# Reshaping an antibody against a Campylobacter phage tail protein

The starting design is an antibody Fv whose heavy chain (HC) and light chain (LC) both sit against a phage tail protein from an unclassified Campylobacter.

Target: MATQRVKNISYLARVELDLSEAEVSGDIFIIPSGAEILALNVEVAEAGDAGLKIDLGLNDSAEFFANDLTIDILGNHASSVVTTSTKESLINYTLSTNATQGKLIFRLHYFLPSEILAEY

Starting design: VH: QVQLVESGGGLIQPGGSLRLSCAVSGFTRGIRGRTWVRQAPGKGLEWVSVIYPLEGPKYADSVVGRFTISRDNSKNTLYLQMNSLRAEDTAVYYCASSGPGGNHYRYLSYWGQGTLVTVSS VL: DIQMTQSPSTLSASVGDRVTITCRASQSIENDLAWYQQKPGKAPKLLIYDANKLASGVPSRFSGSGSGTEFTLTISSLQPDDFATYYCQQIYRLSHLTFGQGTKVDIK

Predicted structure:
Amino acid sequence: MATQRVKNISYLARVELDLSEAEVSGDIFIIPSGAEILALNVEVAEAGDAGLKIDLGLNDSAEFFANDLTIDILGNHASSVVTTSTKESLINYTLSTNATQGKLIFRLHYFLPSEILAEY
Amino acid sequence: QVQLVESGGGLIQPGGSLRLSCAVSGFTRGIRGRTWVRQAPGKGLEWVSVIYPLEGPKYADSVVGRFTISRDNSKNTLYLQMNSLRAEDTAVYYCASSGPGGNHYRYLSYWGQGTLVTVSS
Amino acid sequence: DIQMTQSPSTLSASVGDRVTITCRASQSIENDLAWYQQKPGKAPKLLIYDANKLASGVPSRFSGSGSGTEFTLTISSLQPDDFATYYCQQIYRLSHLTFGQGTKVDIK
């Protein structure tokens, strides 16, 4: 029986979005091909406009990670989706309407299997 | 209504530097200059650079290490700093952007008129 | 690096003709393809996105088809305003957004 020794690299990314300056939709993170996406979370650090909601998507699938998360109240949301990127991919957001206030914090945890991403 | 306006082109000697600007005029919250595309006289379109707000800049192999894309969000202006210019960099340089609506951020729905850069001795 | 190859490089056509332009990718790009039109002295204009979806304000005589490695732009009945150069672009690789070399449609 052969033992393979591999080096896995885990990435923790954090970005803030000021809703008063936000586009209705946009990119949050770009991830490489073959990434194992383990967690994507949104913290509402400052409440958005009344009734404001957000979708979290992957590439052209706008609701892939989450749909209609409420962001007009302080709190946290976590996506239940765990997946592997099949190509260089964009994790993105879409707001239900233009925003004038609020602040979000996005946190992403993914890792890269050693055969794909041993060379950093 | 919405216009992307390039400026800063001109005649420069090989080895010189220029900075191109792209200003967005008219109101739009979701339309920002993001991409530079160039076209040499009589030739086709060549992608030069794109800037992703969080991931940062990406460059064509022909310009990496010589060109730097940047944005000033307070002025809604996209820049291209071009150093170590060569004759093959002679082209009309277009600023371009996607529209709002997330999933189509990569498609170039808005274009400026272009600014000519000529690199010649 | 994904190479995009258009054919033909040039074609001559008359008003009313059905015109077909092809674009081939060196590897699968799924449906991550756009078509642009450029008239002399003007900036390009987006025609088709996601391989087959018509951009806002583009006449319905334009259509796109294909997926994977082979794509087609069709003009069902060529109009005087359609004499231009057409470019495909792949957006599958977010770090390298390559264009095809272009197809010029000339008046016959």
């Amino acid at each position: 029986m052969a033992t393979q020794r591999v080096k896995n690299i885990s990435y923790l990314a954090r970005v803030e979005l000021d809703l008063s300056e936000a586009e209705v939709s946009g990119d949050i993170f770009i991830i490489p091909s073959g990434a194992e996406i383990l967690a994507l979370n949104v913290e509402v650090a400052e409440a958005g406009d009344a009734g404001l909601k957000i979708d979290l998507g992957l590439n052209d699938s706008a609701e892939f990670f989450a749909n209609d998360l409420t962001i007009d109240i302080l709190g946290n949301h976590a996506s239940s989706v765990v997946t592997t990127s099949t190509k260089e991919s964009l994790i993105n957001y879409t707001l239900s309407t233009n925003a004038t206030q609020g602040k979000l914090i996005f946190r992403l945890h993914y890792f890269l299997p050693s055969e794909i991403l041993a060379e950093y | 209504q919405v216009q992307l306006v390039e400026s800063g082109g001109g005649l420069i000697q090989p080895g010189g530097s220029l900075r191109l600007s792209c200003a967005v005029s008219g109101f739009t919250r979701g339309i920002r200059g993001r991409t530079w595309v160039r076209q040499a006289p009589g030739k086709g379109l060549e992608w030069v650079s794109v800037i992703y707000p969080l991931e940062g800049p990406k460059y064509a192999d022909s310009v990496v290490g010589r060109f730097t894309i940047s944005r000033d969000n307070s002025k809604n202006t996209l820049y291209l700093q071009m150093n170590s210019l060569r004759a093959e960099d002679t082209a009309v340089y277009y600023c371009a952007s996607s529209g709002p609506g997330g999933n189509h951020y990569r498609y170039l729905s808005y274009w400026g008129q272009g600014t000519l850069v000529t690199v010649s001795s | 690096d994904i190479q995009m190859t258009q054919s033909p490089s040039t074609l001559s056509a008359s008003v009313g003709d059905r015109v077909t332009i092809t674009c081939r990718a060196s590897q699968s790009i799924e449906n991550d393809l756009a078509w642009y039109q450029q008239k002399p002295g003007k900036a390009p204009k987006l025609l088709i996105y996601d391989a087959n979806k018509l951009a806002s304000g583009v006449p319905s005589r334009f259509s796109g088809s294909g997926s994977g490695t082979e794509f087609t732009l069709t003009i069902s009945s060529l109009q005087p305003d359609d004499f231009a150069t057409y470019y495909c672009q792949q957006i599958y690789r977010l770090s390298h957004l390559t264009f095809g070399q272009g197809t010029k449609v000339d008046i016959k």

Every structure and binding outcome here is computed, not measured. Numbering runs sequentially along each chain, and residues without an HC or LC label belong to the target.

HC R29 hydrogen-bonds to target backbone, while HC R32 and HC R34 form salt bridges with E23. CDR-H2 rests on strand residues V15, D27, I28 and I30, and HC R106 pairs with D60. The light chain covers K87 through L90.

## 1. HC N103S

What does a smaller polar residue do here in CDR-H3?

Prediction: Affinity is expected to stay about the same, so the start remains the incumbent, or best design so far. Asparagine only grazes D60, A62 and N92, and serine makes no lasting contact.

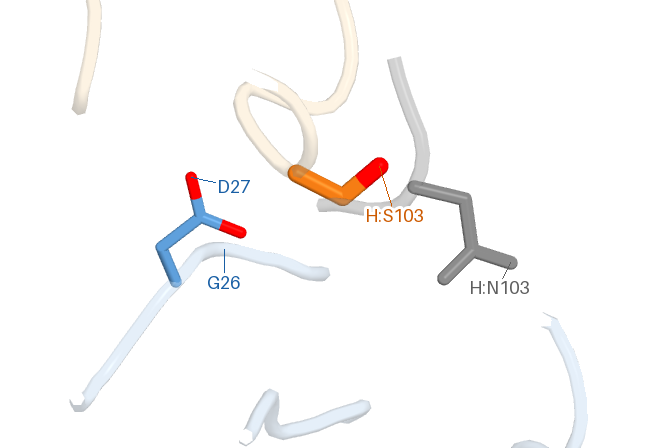
HC N103S near G26 and D27, with the old binder overlaid on the new pose (old side chain gray, new orange, target blue). Here and below, any dashes link polar atoms that lie close in one sampled model; some don't hold up in repeat predictions, and the text doesn't count them.

## 2. LC R93Y

How does trading a CDR-L3 charge for a ring fare?

Prediction: The replacement is computed to be neutral and is not kept. Tyrosine only brushes E88, so arginine's salt bridge there appears dispensable.

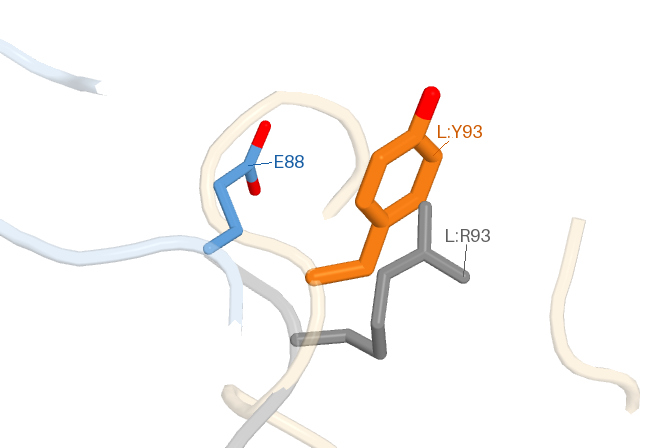
LC R93Y beside target E88.

## 3. HC Y52K

What follows when lysine replaces this CDR-H2 tyrosine?

Prediction: It is expected to reduce affinity sharply. Tyrosine lies against I30, whereas the candidate cannot be placed reliably. A flexible, charged chain probably substitutes poorly for the ring.

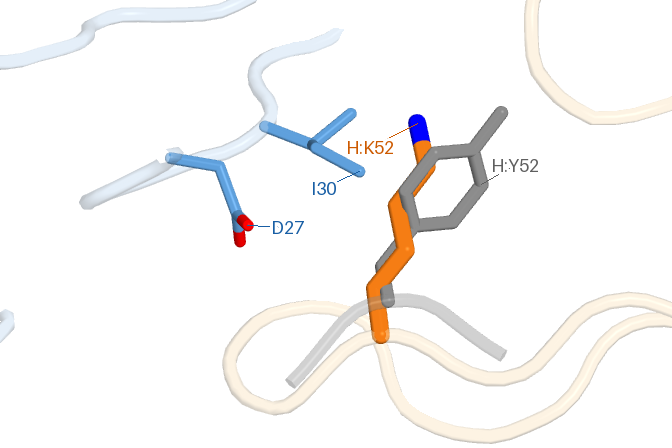
HC Y52K, overlaid on the earlier pose near D27 and I30.

## 4. LC L94P

What is the effect of proline in CDR-L3?

Prediction: The replacement is computed to be favorable, and this candidate becomes the incumbent. Leucine touches E88, S89 and L90, with a backbone hydrogen bond to E88. Proline gives up that bond and nestles against I30, E88 and L90. Its ring may suit this partly hydrophobic patch while stiffening the loop. Elsewhere, HC R29 gains contact with N98 and loses its bond to S20.

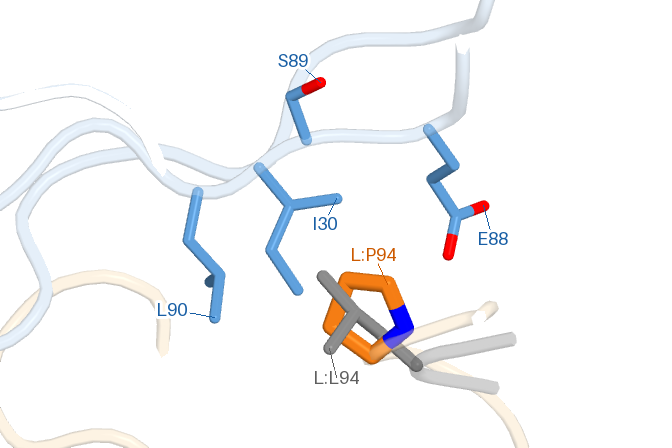
LC L94P with I30, E88, S89 and L90.

## 5. HC K58Y

What does tyrosine do at this CDR-H2 position?

Prediction: It is computed to be strongly unfavorable. Tyrosine presses on I30, which lysine only skims, while HC R32 stops packing against E23. These changes do not readily explain so large a penalty.

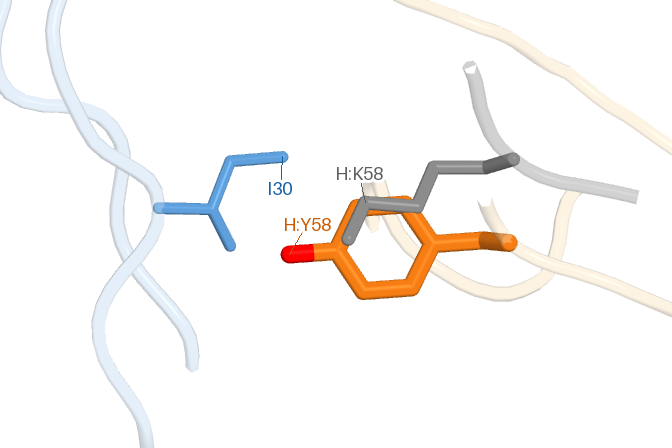
HC K58Y beside target I30.

## 6. HC E55A, HC H104P and HC R106K

How do these CDR-H2 and CDR-H3 replacements fare together?

Prediction: They are expected to enhance affinity, and all three enter the incumbent. HC E55 touches F29 and I30 and bonds to the I30 backbone. HC A55 instead lies against D27 and F29, forming backbone-to-backbone hydrogen bonds with D27 and I28. A small, neutral residue may let the loop approach this strand more closely.

HC K106 pairs with D60, where the preceding incumbent's arginine rests on L90, and HC 104 has no persistent contact either way. HC R32 moves from E23 to S25 and G26, HC G30 bonds to E23, and HC Y52 leaves I30. No single replacement can take the credit.

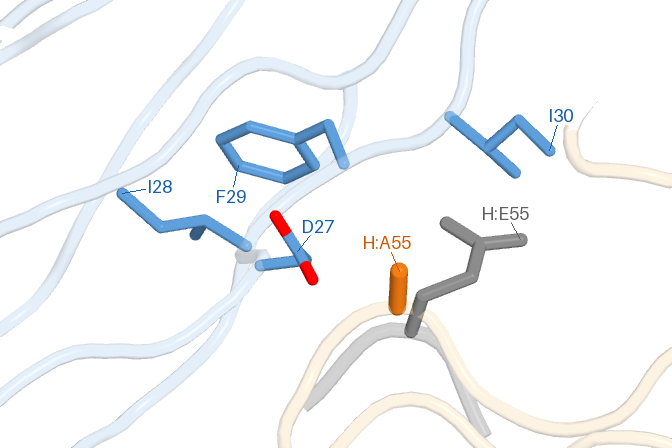
HC E55A along D27, I28, F29 and I30.

## 7. HC R29F, HC I31M and LC S95G

What comes of altering CDR-H1 and CDR-L3 at once?

Prediction: The combination is expected to reduce affinity greatly. HC F29 forfeits arginine's bonds to the A22 and A99 backbone and hardly reaches E23. LC G95 keeps the backbone bond to E88 but lacks serine's side-chain bond. HC M31 gains L17, Y93 and a backbone bond with D27, where isoleucine only grazes E23, but HC L54 loses Y93. The individual effects cannot be separated.

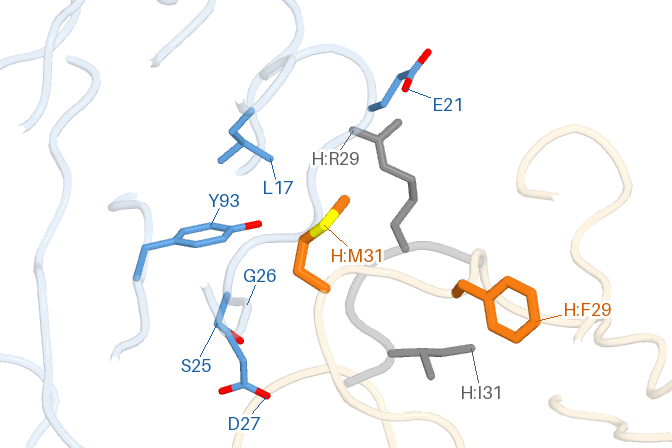
HC R29F and HC I31M near L17, E21, D27 and Y93, with the old binder overlaid on the new pose.

## 8. HC A55Y, LC E30W and LC S95W

What happens with aromatics in CDR-H2, CDR-L1 and CDR-L3?

Prediction: The set is computed to be highly unfavorable, and no dependable pose emerges. In the incumbent, HC A55 hugs the target strand, LC E30 pairs with K87, and LC S95 bonds to E88. Crowding or lost polar pairing could be responsible.

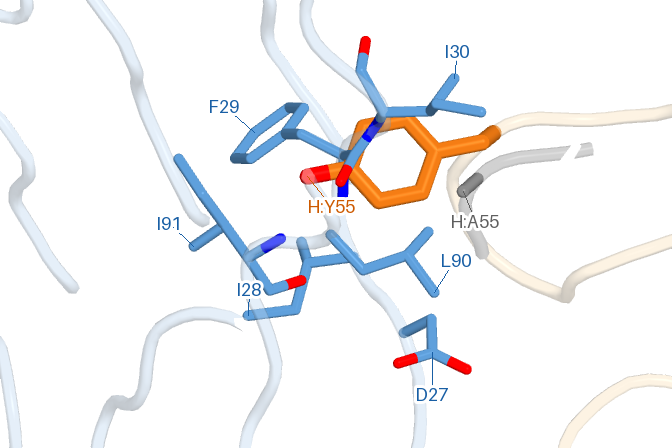
HC A55Y, overlaid on the earlier pose near D27 through I30 and L90.

## 9. HC L54F, HC Y105D and LC R93L

How does this trio in CDR-H2, CDR-H3 and CDR-L3 compare?

Prediction: It is expected to reduce affinity. HC F54 retains V15, L17 and I28 but loses Y93 and the backbone bond with D27. HC D105 drops tyrosine's faint contact with N59 and D60, and its charge may suit that neighborhood poorly. LC L93 loses the E88 salt bridge, although candidate 2 suggests this matters little.

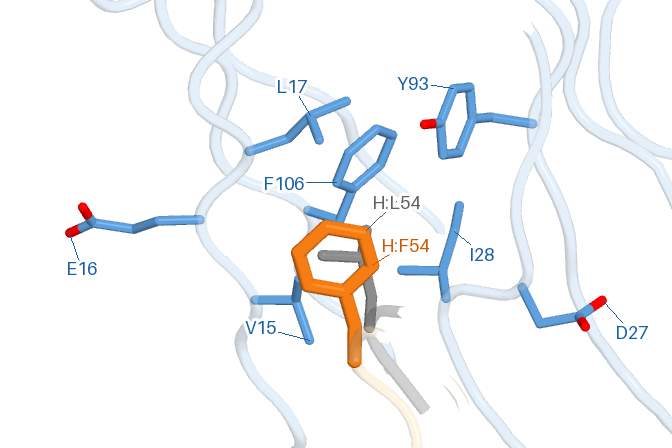
HC L54F among V15, L17, D27, I28 and Y93.

## 10. LC R93Y, LC P94K and LC S95K

What results from rewriting this stretch of CDR-L3?

Prediction: The result is computed to be markedly unfavorable. LC Y93 gives up the E88 salt bridge. LC K94 keeps proline's partners and adds a backbone bond to E88, while LC K95 trades serine's E88 bonds for packing on I30 and E88. Heavy-chain contacts shift too. Charge near hydrophobic I30 may be costly, but no replacement is isolated.

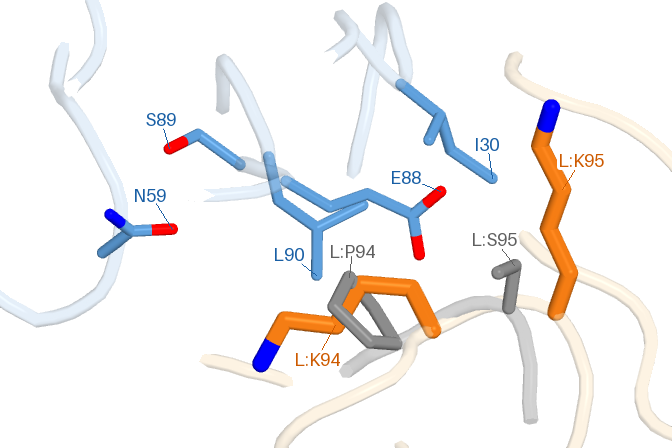
LC P94K and LC S95K near I30, E88 and L90.

## 11. HC Y52G

What if this CDR-H2 side chain is removed?

Prediction: Removal is expected to reduce affinity. The incumbent's tyrosine rests on D27 and L90, whereas glycine holds neither, and HC R32 loses a salt bridge with D27. Together with candidate 3, this suggests that the ring itself is useful.

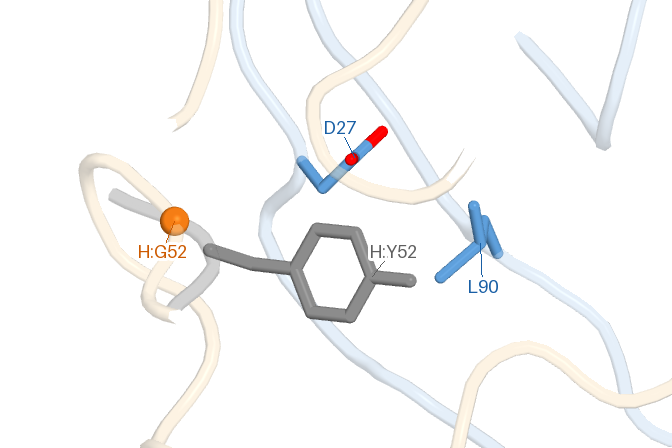
HC Y52G beside D27 and L90.

## 12. HC L54W, HC K58Y and LC R93Y

How do these aromatics in CDR-H2 and CDR-L3 fare?

Prediction: They are computed to be very unfavorable, leaving the binding geometry uncertain. The incumbent's HC L54 fits among V15, L17, I28 and Y93, HC K58 touches I30, and LC R93 pairs with E88. Tryptophan may be too large, but HC K58Y carries a heavy penalty alone in candidate 5 and could suffice.

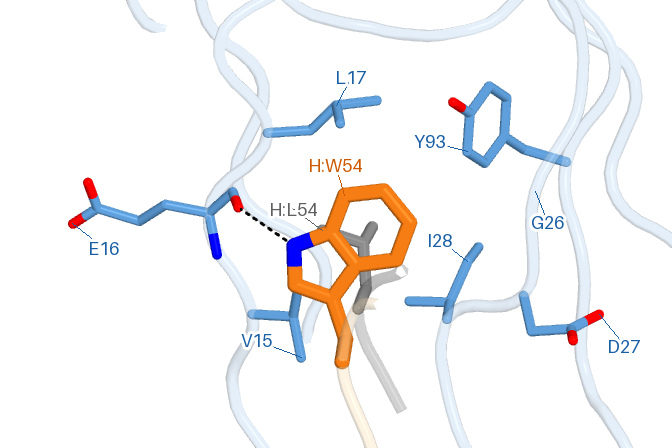
HC L54W among V15, L17, I28 and Y93.

## 13. HC R29H

What does histidine do in place of this CDR-H1 arginine?

Prediction: Little change in affinity is expected, and the incumbent stays. A hydrogen bond to N98 replaces those to the A22 and A99 backbone. HC R32 returns from S25 and G26 to E23, which may compensate.

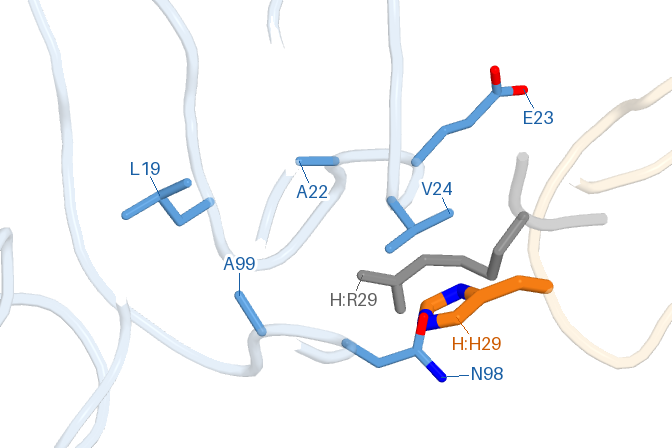
HC R29H near A22, E23, N98 and A99.

## 14. HC R29N

What about asparagine at the same position?

Prediction: It is computed to be neutral and is not adopted. Asparagine scarcely reaches N98 and lacks arginine's bonds to target backbone, so those bonds seem to contribute little overall.

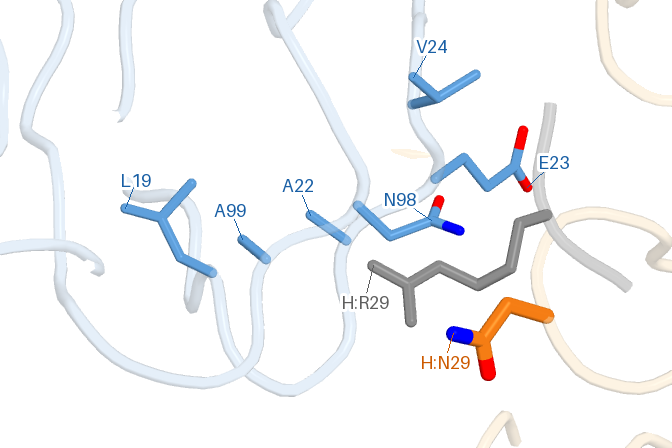
HC R29N near A22, E23, N98 and A99.

## 15. LC P94R

What follows when arginine replaces the CDR-L3 proline?

Prediction: This is expected to reduce affinity steeply. Proline fits against I30, E88 and L90, while the candidate finds no convincing pose. Despite the nearby acid, the site seems to prefer a compact, nonpolar residue, consistent with candidate 10.

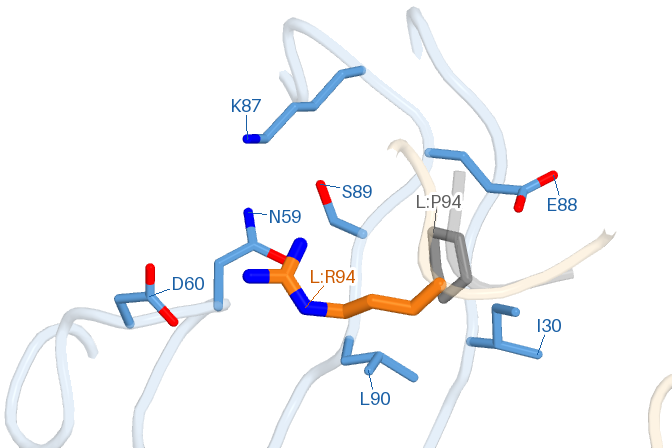
LC P94R, overlaid on the earlier pose near I30, E88 and L90.

## 16. LC Y92W

How does a larger ring behave at this CDR-L3 position?

Prediction: Computed affinity is essentially unchanged, so tyrosine stays. Either ring lies against K87, apparently doing the same job.

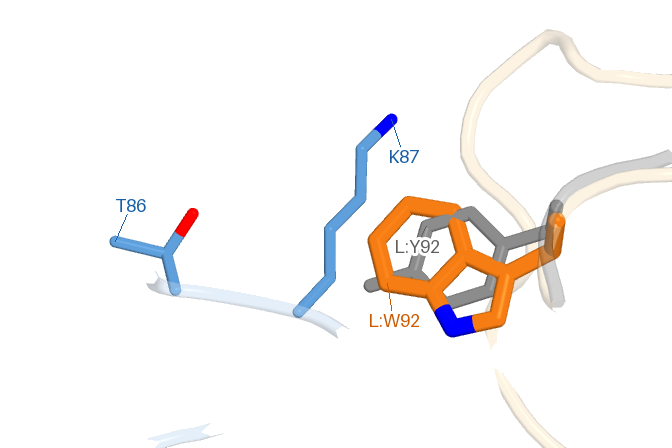
LC Y92W beside T86 and K87.

## 17. HC P53R

What follows when arginine replaces this CDR-H2 proline?

Prediction: It is expected to enhance affinity, and the candidate becomes the incumbent. Proline only skims G26 and D27. Arginine lies along L17 and G26 and forms a salt bridge with E23, so both its length and its charge probably help. HC R29 gains E21 and a backbone bond with V24, HC L54 exchanges Y93 for E16, and HC G30 releases E23.

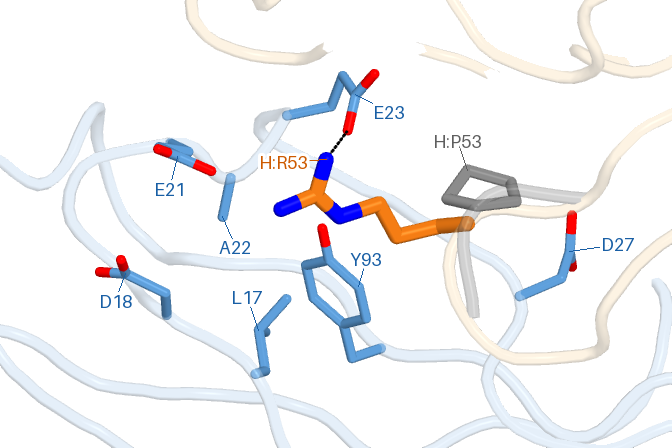
HC P53R near L17, E21, E23 and D27.

## What the target wants

The best design carries LC L94P, HC E55A, HC H104P, HC R106K and HC P53R. Together they are expected to enhance affinity greatly over the start, and the interface is predicted with confidence.

Final design: VH: QVQLVESGGGLIQPGGSLRLSCAVSGFTRGIRGRTWVRQAPGKGLEWVSVIYRLAGPKYADSVVGRFTISRDNSKNTLYLQMNSLRAEDTAVYYCASSGPGGNPYKYLSYWGQGTLVTVSS VL: DIQMTQSPSTLSASVGDRVTITCRASQSIENDLAWYQQKPGKAPKLLIYDANKLASGVPSRFSGSGSGTEFTLTISSLQPDDFATYYCQQIYRPSHLTFGQGTKVDIK

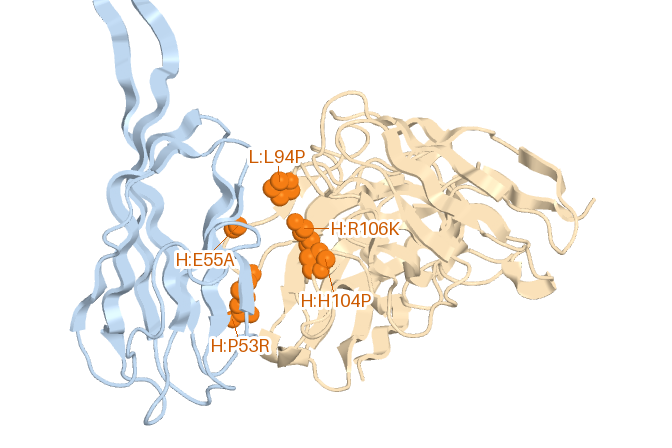
The final complex, with the target pale blue, the binder pale orange and side chains that differ from the start as orange spheres.

The predictions favor a CDR-H2 fitted closely to the strand from G26 to I30. That means tyrosine at HC 52, arginine at HC 53 reaching E23, and lysine rather than tyrosine at HC 58. Leucine at HC 54, against V15, L17 and I28, and a small alanine at HC 55 both pair with target backbone, though the evidence for them comes from combined replacements.

On the light chain, they favor proline at LC 94 against I30 and L90 and, less certainly, serine at LC 95 bonding to E88. Complementary charges meet E23, D27, D60 and K87 around this core, while HC 29, HC 103, LC 92 and LC 93 tolerate the single replacements tried.

The predictions argue against removing the HC 52 ring, placing a long positive side chain at LC 94, or adding bulky aromatics to the closely fitted parts of CDR-H2.